Biochemist: The target is a MarR family EPS-associated transcriptional regulator from Betaproteobacteria.

Target sequence: MHSAPHRPMTPKDEAHFKLLRILELEPDITQRELARRLGVSMGKANYLLNGLIEKGLVKASNFSRGDHKLNKLIYLLTPAGFTNRVQLTRCYLARKEAEYEALHIEIESLRQAQLEAESKGL

Starting nanobody, numbered sequentially along the chain: QVQLVESGGGLVQPGGSLRLSCAASGFDISKYIMNWYRQVPGQGLEWVTSIRISGSTQYADSVKGRFTVSRDNPKSTVSLQMNSLKPEDTGVYYCMAFNRDPRSEDHWGQGTQVTVSS

Co-folded model of the target and the binder:
Amino acid sequence: MHSAPHRPMTPKDEAHFKLLRILELEPDITQRELARRLGVSMGKANYLLNGLIEKGLVKASNFSRGDHKLNKLIYLLTPAGFTNRVQLTRCYLARKEAEYEALHIEIESLRQAQLEAESKGL
Amino acid sequence: QVQLVESGGGLVQPGGSLRLSCAASGFDISKYIMNWYRQVPGQGLEWVTSIRISGSTQYADSVKGRFTVSRDNPKSTVSLQMNSLKPEDTGVYYCMAFNRDPRSEDHWGQGTQVTVSS
Repeated sequence: MHSAPHRPMTPKDEAHFKLLRILELEPDITQRELARRLGVSMGKANYLLNGLIEKGLVKASNFSRGDHKLNKLIYLLTPAGFTNRVQLTRCYLARKEAEYEALHIEIESLRQAQLEAESKGL
Repeated sequence: QVQLVESGGGLVQPGGSLRLSCAASGFDISKYIMNWYRQVPGQGLEWVTSIRISGSTQYADSVKGRFTVSRDNPKSTVSLQMNSLKPEDTGVYYCMAFNRDPRSEDHWGQGTQVTVSS
């Protein structure tokens, strides 16, 4: 774990993290809905998804049991995909916690300035 | 004929336990990553747990600490021990096998119903 906690997350790493997280919970999500959730075009979502498949992090599988009306293509995390998602979760969470703390500090600074202005006005 | 057959589902009260079994035939499960998925009413298919060829395991956050997956390669079975069951665990549980070779076909069971209700 020599450099994983250094917040090296690029926009592409973030997109991959979000994609892995969505697929973990909803492997039967349509590419249209996936694109919508990621805020990207369907072509971009397809590109990102294929990249994870090429890296061996995601596997496309047919789900075709009698309780489903038709064969359904689903996207499953491989064991390597789950491991990668866990590592990326730690990086993403660390970044978000830092952003929250910075925002909290800014809000408290603004509140203090407003209280000072109001005491002078009164 | 390749087949996975799940069993052990049923009705159980919240806080109870069930043990699911997945029996494989027609292929060698020792070459496969074995997985459990569940389909909750009104929702999509959700990954629950995987057990690798090495025997190492992974769990979805929603079941971690409550569920335990195991494999018995000589008996061609995979088991899922489910403890401290919650209504949110209700669904059809599917056993699924795949390996890393993209040319290899994935195998799915037909599912077993688990209902957690008071």

Structural biologist: All the structures and binding effects we discuss are predicted rather than measured.

Biochemist: What happens with D106→Q in the binder's CDR3?

Structural biologist: D106 forms a salt bridge with target K59 and a hydrogen bond to target S61. Computed binding goes down, and the mutant has no reliable placement on the target. Glutamine can still hydrogen-bond but carries no charge, so losing the attraction to the lysine is a likely cause.

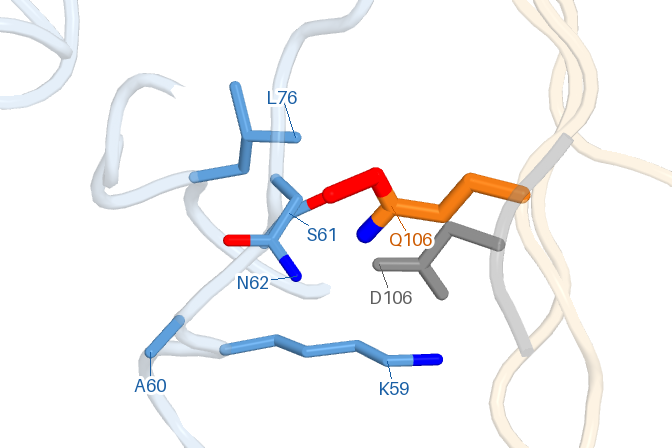
Binder D106→Q near target K59, S61 and L76, with the old side chain gray, the new one orange and target residues blue. Dashes in these pictures mark polar contacts in a single prediction; the text goes by what most predictions agree on, which may be fewer bonds.

Biochemist: Back on the starting design, what about S50→P + F98→V + N99→H?

Structural biologist: S50 in CDR2 has no steady contact. In CDR3, F98 rests against target K59 and T78, while N99 grazes K59. The combination is expected to reduce affinity. Its pose is too uncertain to read contacts from; either removing the ring or constraining the backbone with proline could contribute.

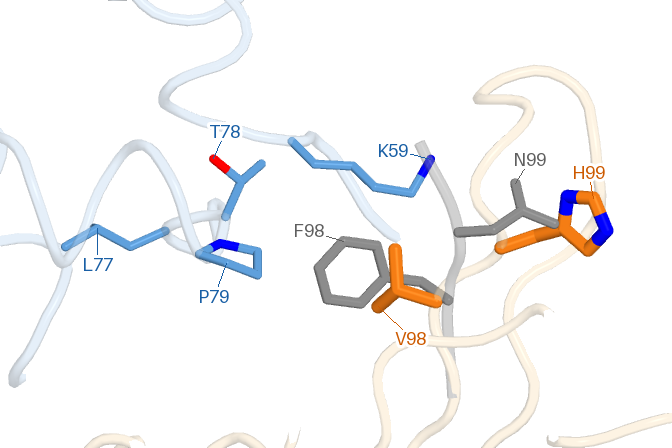
Binder F98→V + N99→H, laid onto the earlier pose, near target K59, T78 and P79.

Biochemist: And Q58→L + F98→D + D106→N?

Structural biologist: Q58 in CDR2 lies against target F82, while F98 and D106 both engage target K59. Computed binding goes down, again without a dependable pose. Losing the aromatic ring and the salt bridge is a plausible explanation, though the substitutions cannot be judged separately. The starting design remains the current lead.

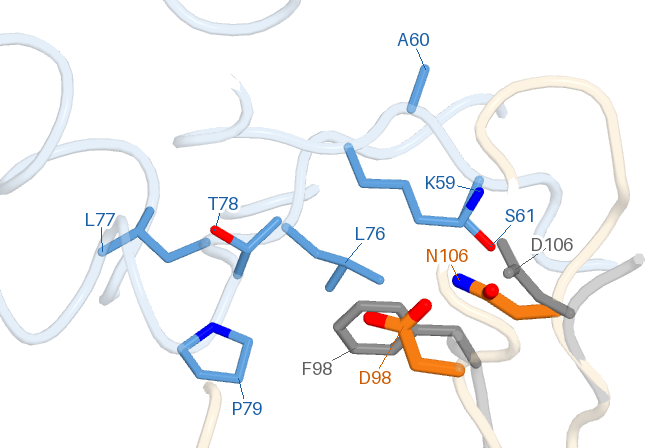
Binder F98→D + D106→N, laid onto the earlier pose, near target K59, S61 and T78.

Biochemist: What does P102→Q do?

Structural biologist: This CDR3 proline only brushes target K59. Computed binding stays about the same, so the substitution is not kept. Glutamine makes glancing contact with target I53 and K59, which suggests that neither side chain contributes much here.

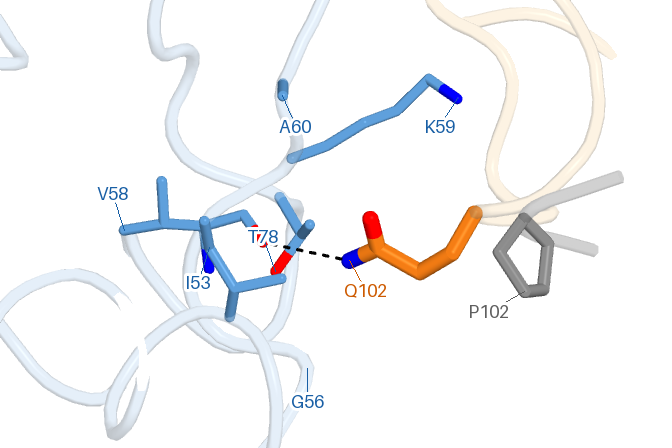
Binder P102→Q near target I53 and K59.

Biochemist: How about Q58→T?

Structural biologist: Q58 leans on target F82. Replacing it is expected to leave affinity essentially unchanged, and the current lead stands. Threonine has no steady contact, but the binder shifts, bringing its W47, F98 and R100 against target L25, L77 and P79, respectively. Those gains may offset the loss.

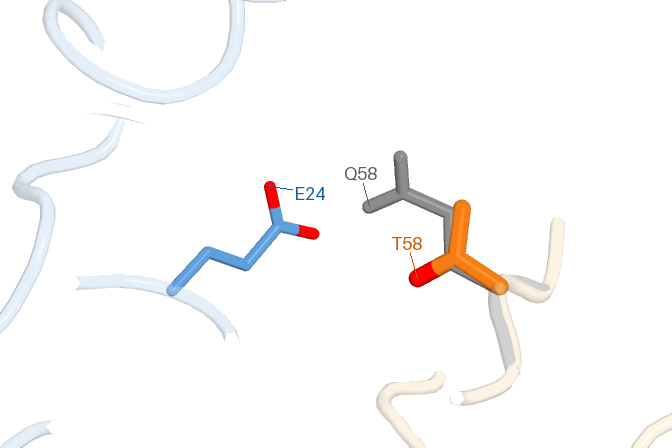
Binder Q58→T near target E24, with the old binder laid onto the new pose.

Biochemist: What comes of N99→E + S104→G?

Structural biologist: Both CDR3 residues lightly touch target K59. Computed binding goes up, and this mutant becomes the current lead. E99 makes a backbone hydrogen bond to K59, while G104 has no steady contact. A negative charge near the lysine may help, or glycine may let the loop settle more comfortably, but neither substitution is seen alone.

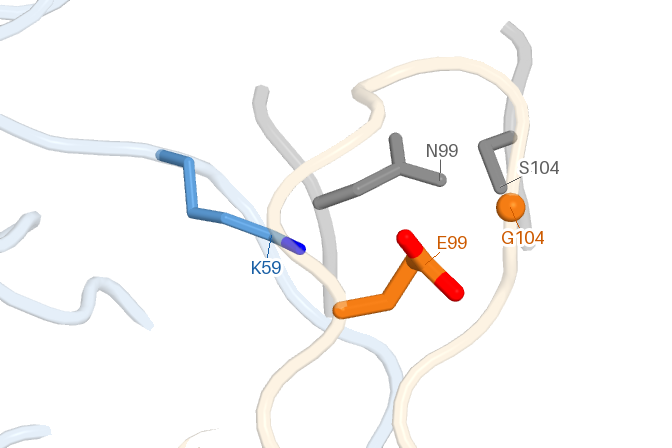
Binder N99→E + S104→G beside target K59.

Biochemist: With that pair carried forward, what does I33→Y do?

Structural biologist: I33 in CDR1 sits against target P79. There is little change in computed binding, so isoleucine stays. Tyrosine finds no steady partner, and the pose shifts. Binder P102 and G104 gain backbone hydrogen bonds to target K59, while framework Y37 and L45 lose contacts with target P27 and D28. The exchange seems roughly even.

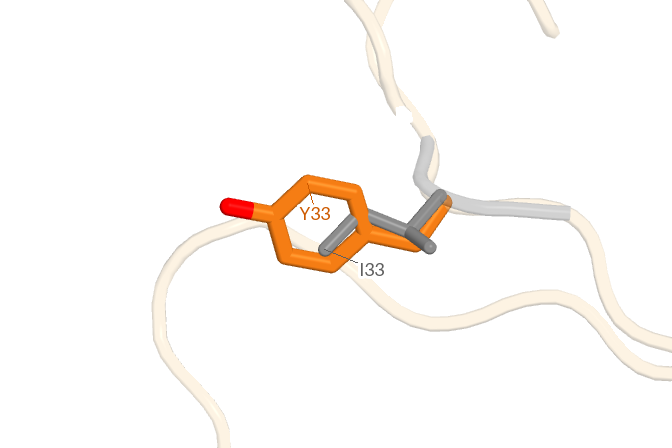
Binder I33→Y, with the old binder laid onto the new pose and no target residue close enough to draw.

Biochemist: And I33→F?

Structural biologist: This replaces the same isoleucine on target P79, and it is expected to enhance affinity. It joins the current lead. F33 reaches both P79 and F82 of the target, probably because a nonpolar ring fits well against proline and another aromatic ring. Binder R52 also gains hydrogen bonds to target T83 and the P79 backbone, although binder E99 and W108 lose theirs to target K59 and N62.

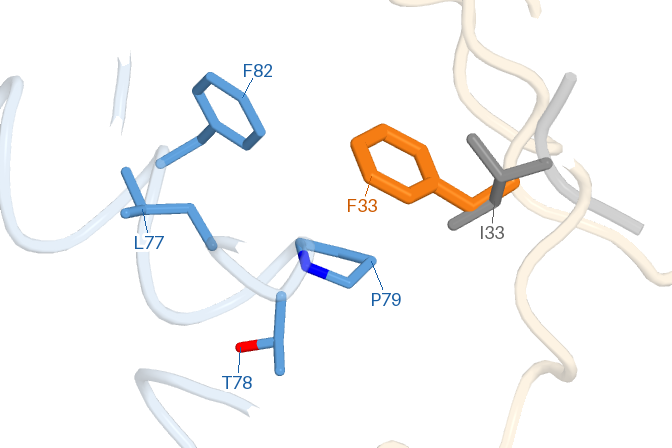
Binder I33→F beside target P79 and F82.

Biochemist: From there, how does F33→E + R52→I + Q58→I fare?

Structural biologist: F33 covers target P79 and F82, R52 in CDR2 engages target P79 and T83, and Q58 meets F82. Computed binding goes down sharply. I58 still reaches F82, but E33 only skims P79 and I52 has no steady contact. Putting a charge by this nonpolar patch while removing much of its cover is probably costly.

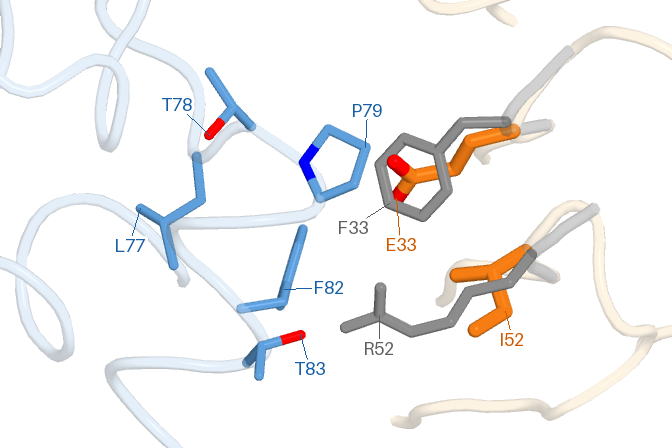
Binder F33→E + R52→I near target P79, F82 and T83.

Biochemist: What about F33→Y + S50→L + F98→V?

Structural biologist: In the current lead, F33 lies on target P79 and F82, S50 grazes F82, and F98 meets target K59 and T78. This set is expected to reduce affinity. L50 now presses against F82, and Y33 and V98 both contact P79, but binder R52 loses its hold on target P79 and T83. The rearranged packing apparently fails to replace what is lost.

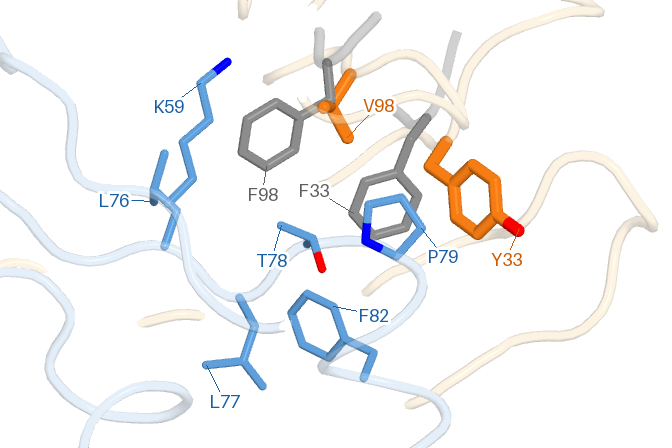
Binder F33→Y + F98→V near target K59, T78, P79 and F82.

Biochemist: What does S50→V do by itself?

Structural biologist: Serine makes only faint contact with target F82. Computed binding goes down a long way, and no trustworthy pose emerges. That faint contact does not explain so large an effect. Perhaps branched valine disturbs neighbouring binder side chains.

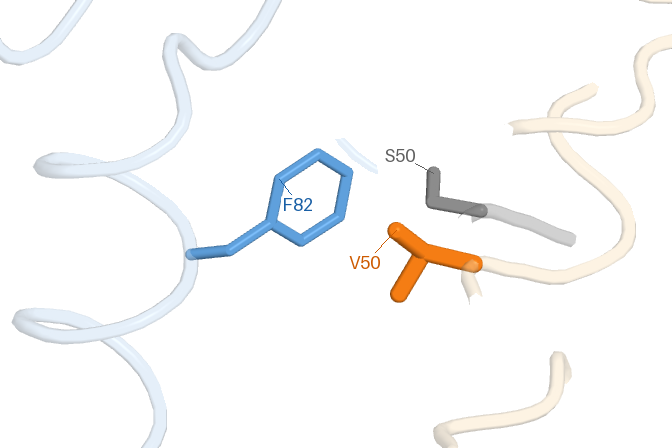
Binder S50→V near target F82.

Biochemist: And F33→Y + G104→I + E105→D?

Structural biologist: F33 spans target P79 and F82. In the current lead, G104 has a backbone hydrogen bond to target K59, which E105 just brushes. The mutant is expected to reduce affinity greatly. Y33 keeps both partners and D105 hydrogen-bonds to target N62, but I104 loses the backbone bond, and binder M96, D106 and W108 all leave target L76. A bulky replacement for glycine may distort CDR3, though the other substitutions could share the blame.

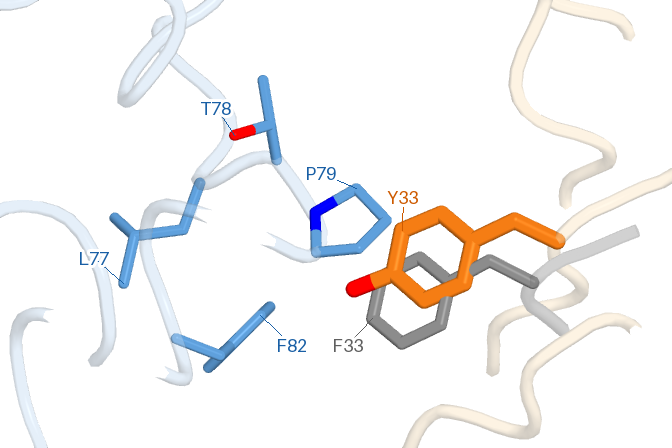
Binder F33→Y beside target P79 and F82.

Biochemist: How does S50→K turn out?

Structural biologist: Again the serine starts at the fringe of target F82. With lysine, computed binding goes down steeply. K50 finds no steady partner, binder F33 and W47 lose target F82 and E24, respectively, and binder R52 loses its bond to the target P79 backbone. A long, charged side chain seems to disrupt the packing around it.

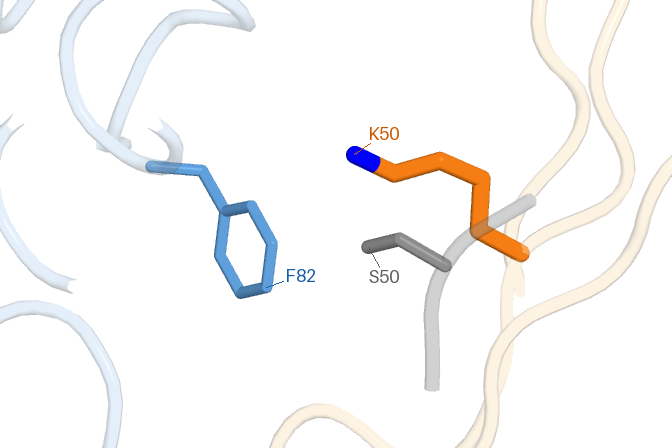
Binder S50→K near target F82.

Biochemist: What happens with F33→Y + S50→D + F98→L?

Structural biologist: F33 contacts target P79 and F82, S50 skims F82, and F98 lies along target K59 and T78. Together the substitutions are expected to reduce affinity substantially. Y33 and L98 pack only against P79, which binder R52 no longer rests on, and D50 hardly reaches F82. Thinner aromatic packing and a carboxylate beside a nonpolar surface could both matter.

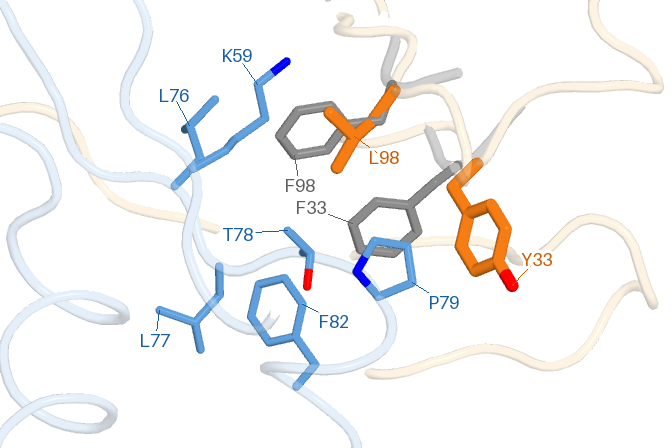
Binder F33→Y + F98→L near target K59, T78, P79 and F82.

Biochemist: And F33→Q + Q58→K?

Structural biologist: Both old residues touch target F82, and F33 also covers target P79. Computed binding goes down. The pose shifts, with K58 still against F82 but Q33 scarcely reaching P79, and binder R52 loses target P79 and T83. New hydrogen bonds elsewhere, including binder W108 to target S61, apparently cannot make up for the loosened patch.

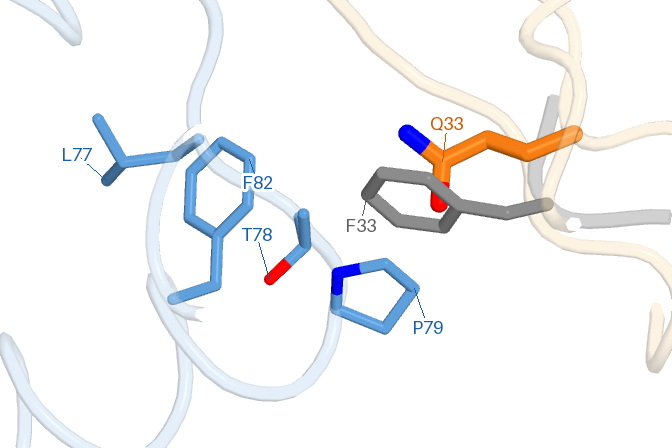
Binder F33→Q near target P79 and F82.

Biochemist: What is the effect of F98→W?

Structural biologist: F98 rests on target K59 and T78. Tryptophan is expected to reduce affinity, so phenylalanine stays. W98 keeps both contacts and adds target L76 and P79, but binder L45 and R52 lose their packing against target P27 and P79. The larger ring may gain its contacts at the expense of the overall fit.

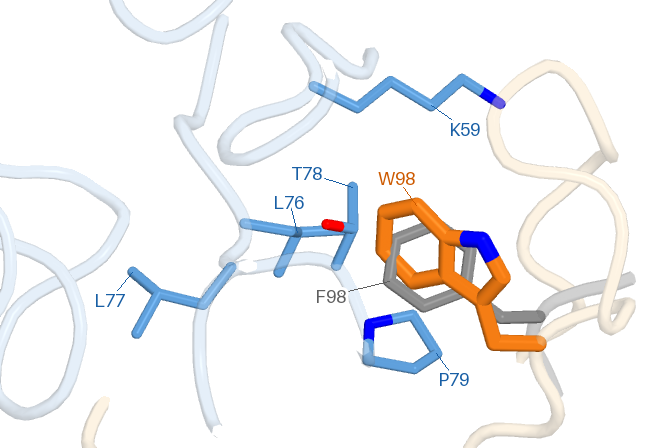
Binder F98→W among target K59, L76, T78 and P79.

Biochemist: What about R52→F?

Structural biologist: R52 lies against target P79 and hydrogen-bonds to its backbone and to target T83. Computed binding goes up, making this the current lead. F52 packs against target P79 and F82, while binder Q58 trades F82 for a hydrogen bond to target R85. The arginine's hydrogen bonds appear dispensable when a nonpolar ring covers this patch instead.

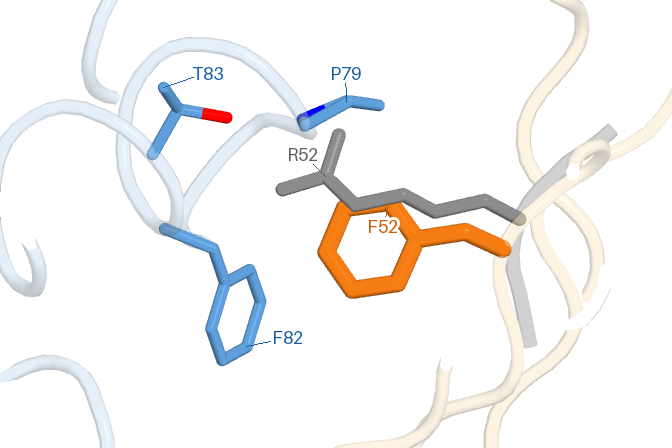
Binder R52→F beside target P79, F82 and T83.

Biochemist: On that background, how does Q58→L + E99→N + R103→S fare?

Structural biologist: Q58 has that bond to target R85, while E99 and R103 in CDR3 have no steady contacts. The combination is expected to enhance affinity and is kept. L58 nestles against target F82 and V86, and binder N99 and D101 make backbone hydrogen bonds to target K59. Binder F52 gives up F82, and binder D106 and W108 leave target L76. Leucine plausibly suits the nonpolar helix face, but the CDR3 changes may matter as much.

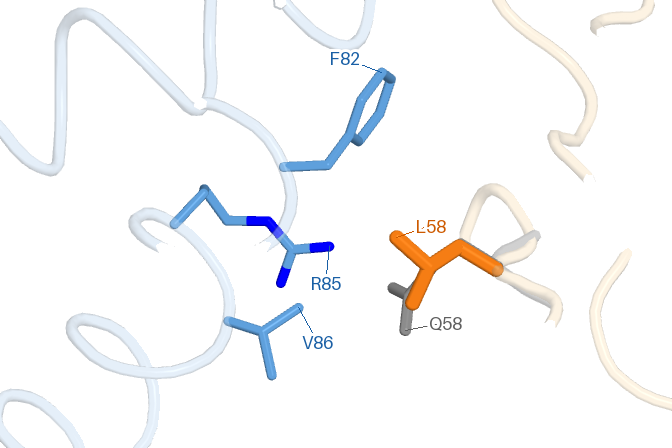
Binder Q58→L beside target F82, R85 and V86.

Biochemist: Which design is best overall?

Structural biologist: That mutant, whose computed binding is far above the starting design's and whose interface is predicted with confidence. It carries I33→F + R52→F + Q58→L + R103→S + S104→G, with position 99 back to asparagine.

Its sequence is: QVQLVESGGGLVQPGGSLRLSCAASGFDISKYFMNWYRQVPGQGLEWVTSIFISGSTLYADSVKGRFTVSRDNPKSTVSLQMNSLKPEDTGVYYCMAFNRDPSGEDHWGQGTQVTVSS

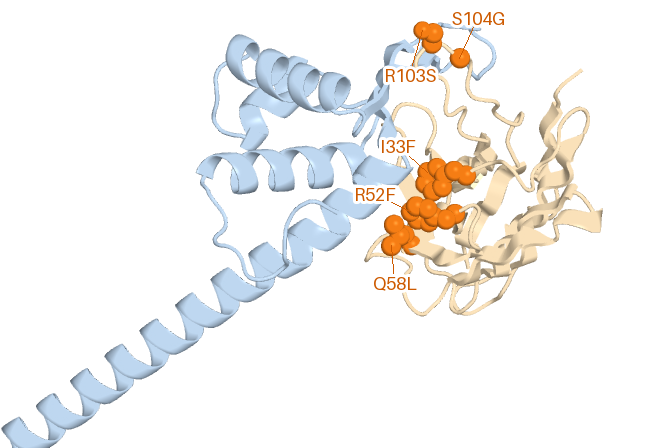
The whole final complex, with the target pale blue, the binder pale orange and side chains that differ from the start as orange spheres.

Biochemist: So what does this target want from a binder?

Structural biologist: The predictions favor nonpolar cover for the target helix bearing P79, F82 and V86, with phenylalanine at binder positions 33 and 52 and, less certainly, leucine at 58. Around target K59, they favor a CDR3 that offers the ring of F98, the negative charge of D106, and backbone hydrogen bonds from N99, D101 and G104.

The rest of the modelled interface relies largely on aromatic and nonpolar residues that these mutants never vary. Binder Y37, L45 and W47 meet the target stretch from E24 to D28, binder Y94 and W108 lie against target F63 and R65, and binder M96 covers target L76.

The predictions also favor keeping the small serine at binder position 50, despite how little it touches. They argue against glutamine at 106 and tryptophan at 98 and, from combined substitutions only, against smaller residues at 98 and glutamate or glutamine at 33.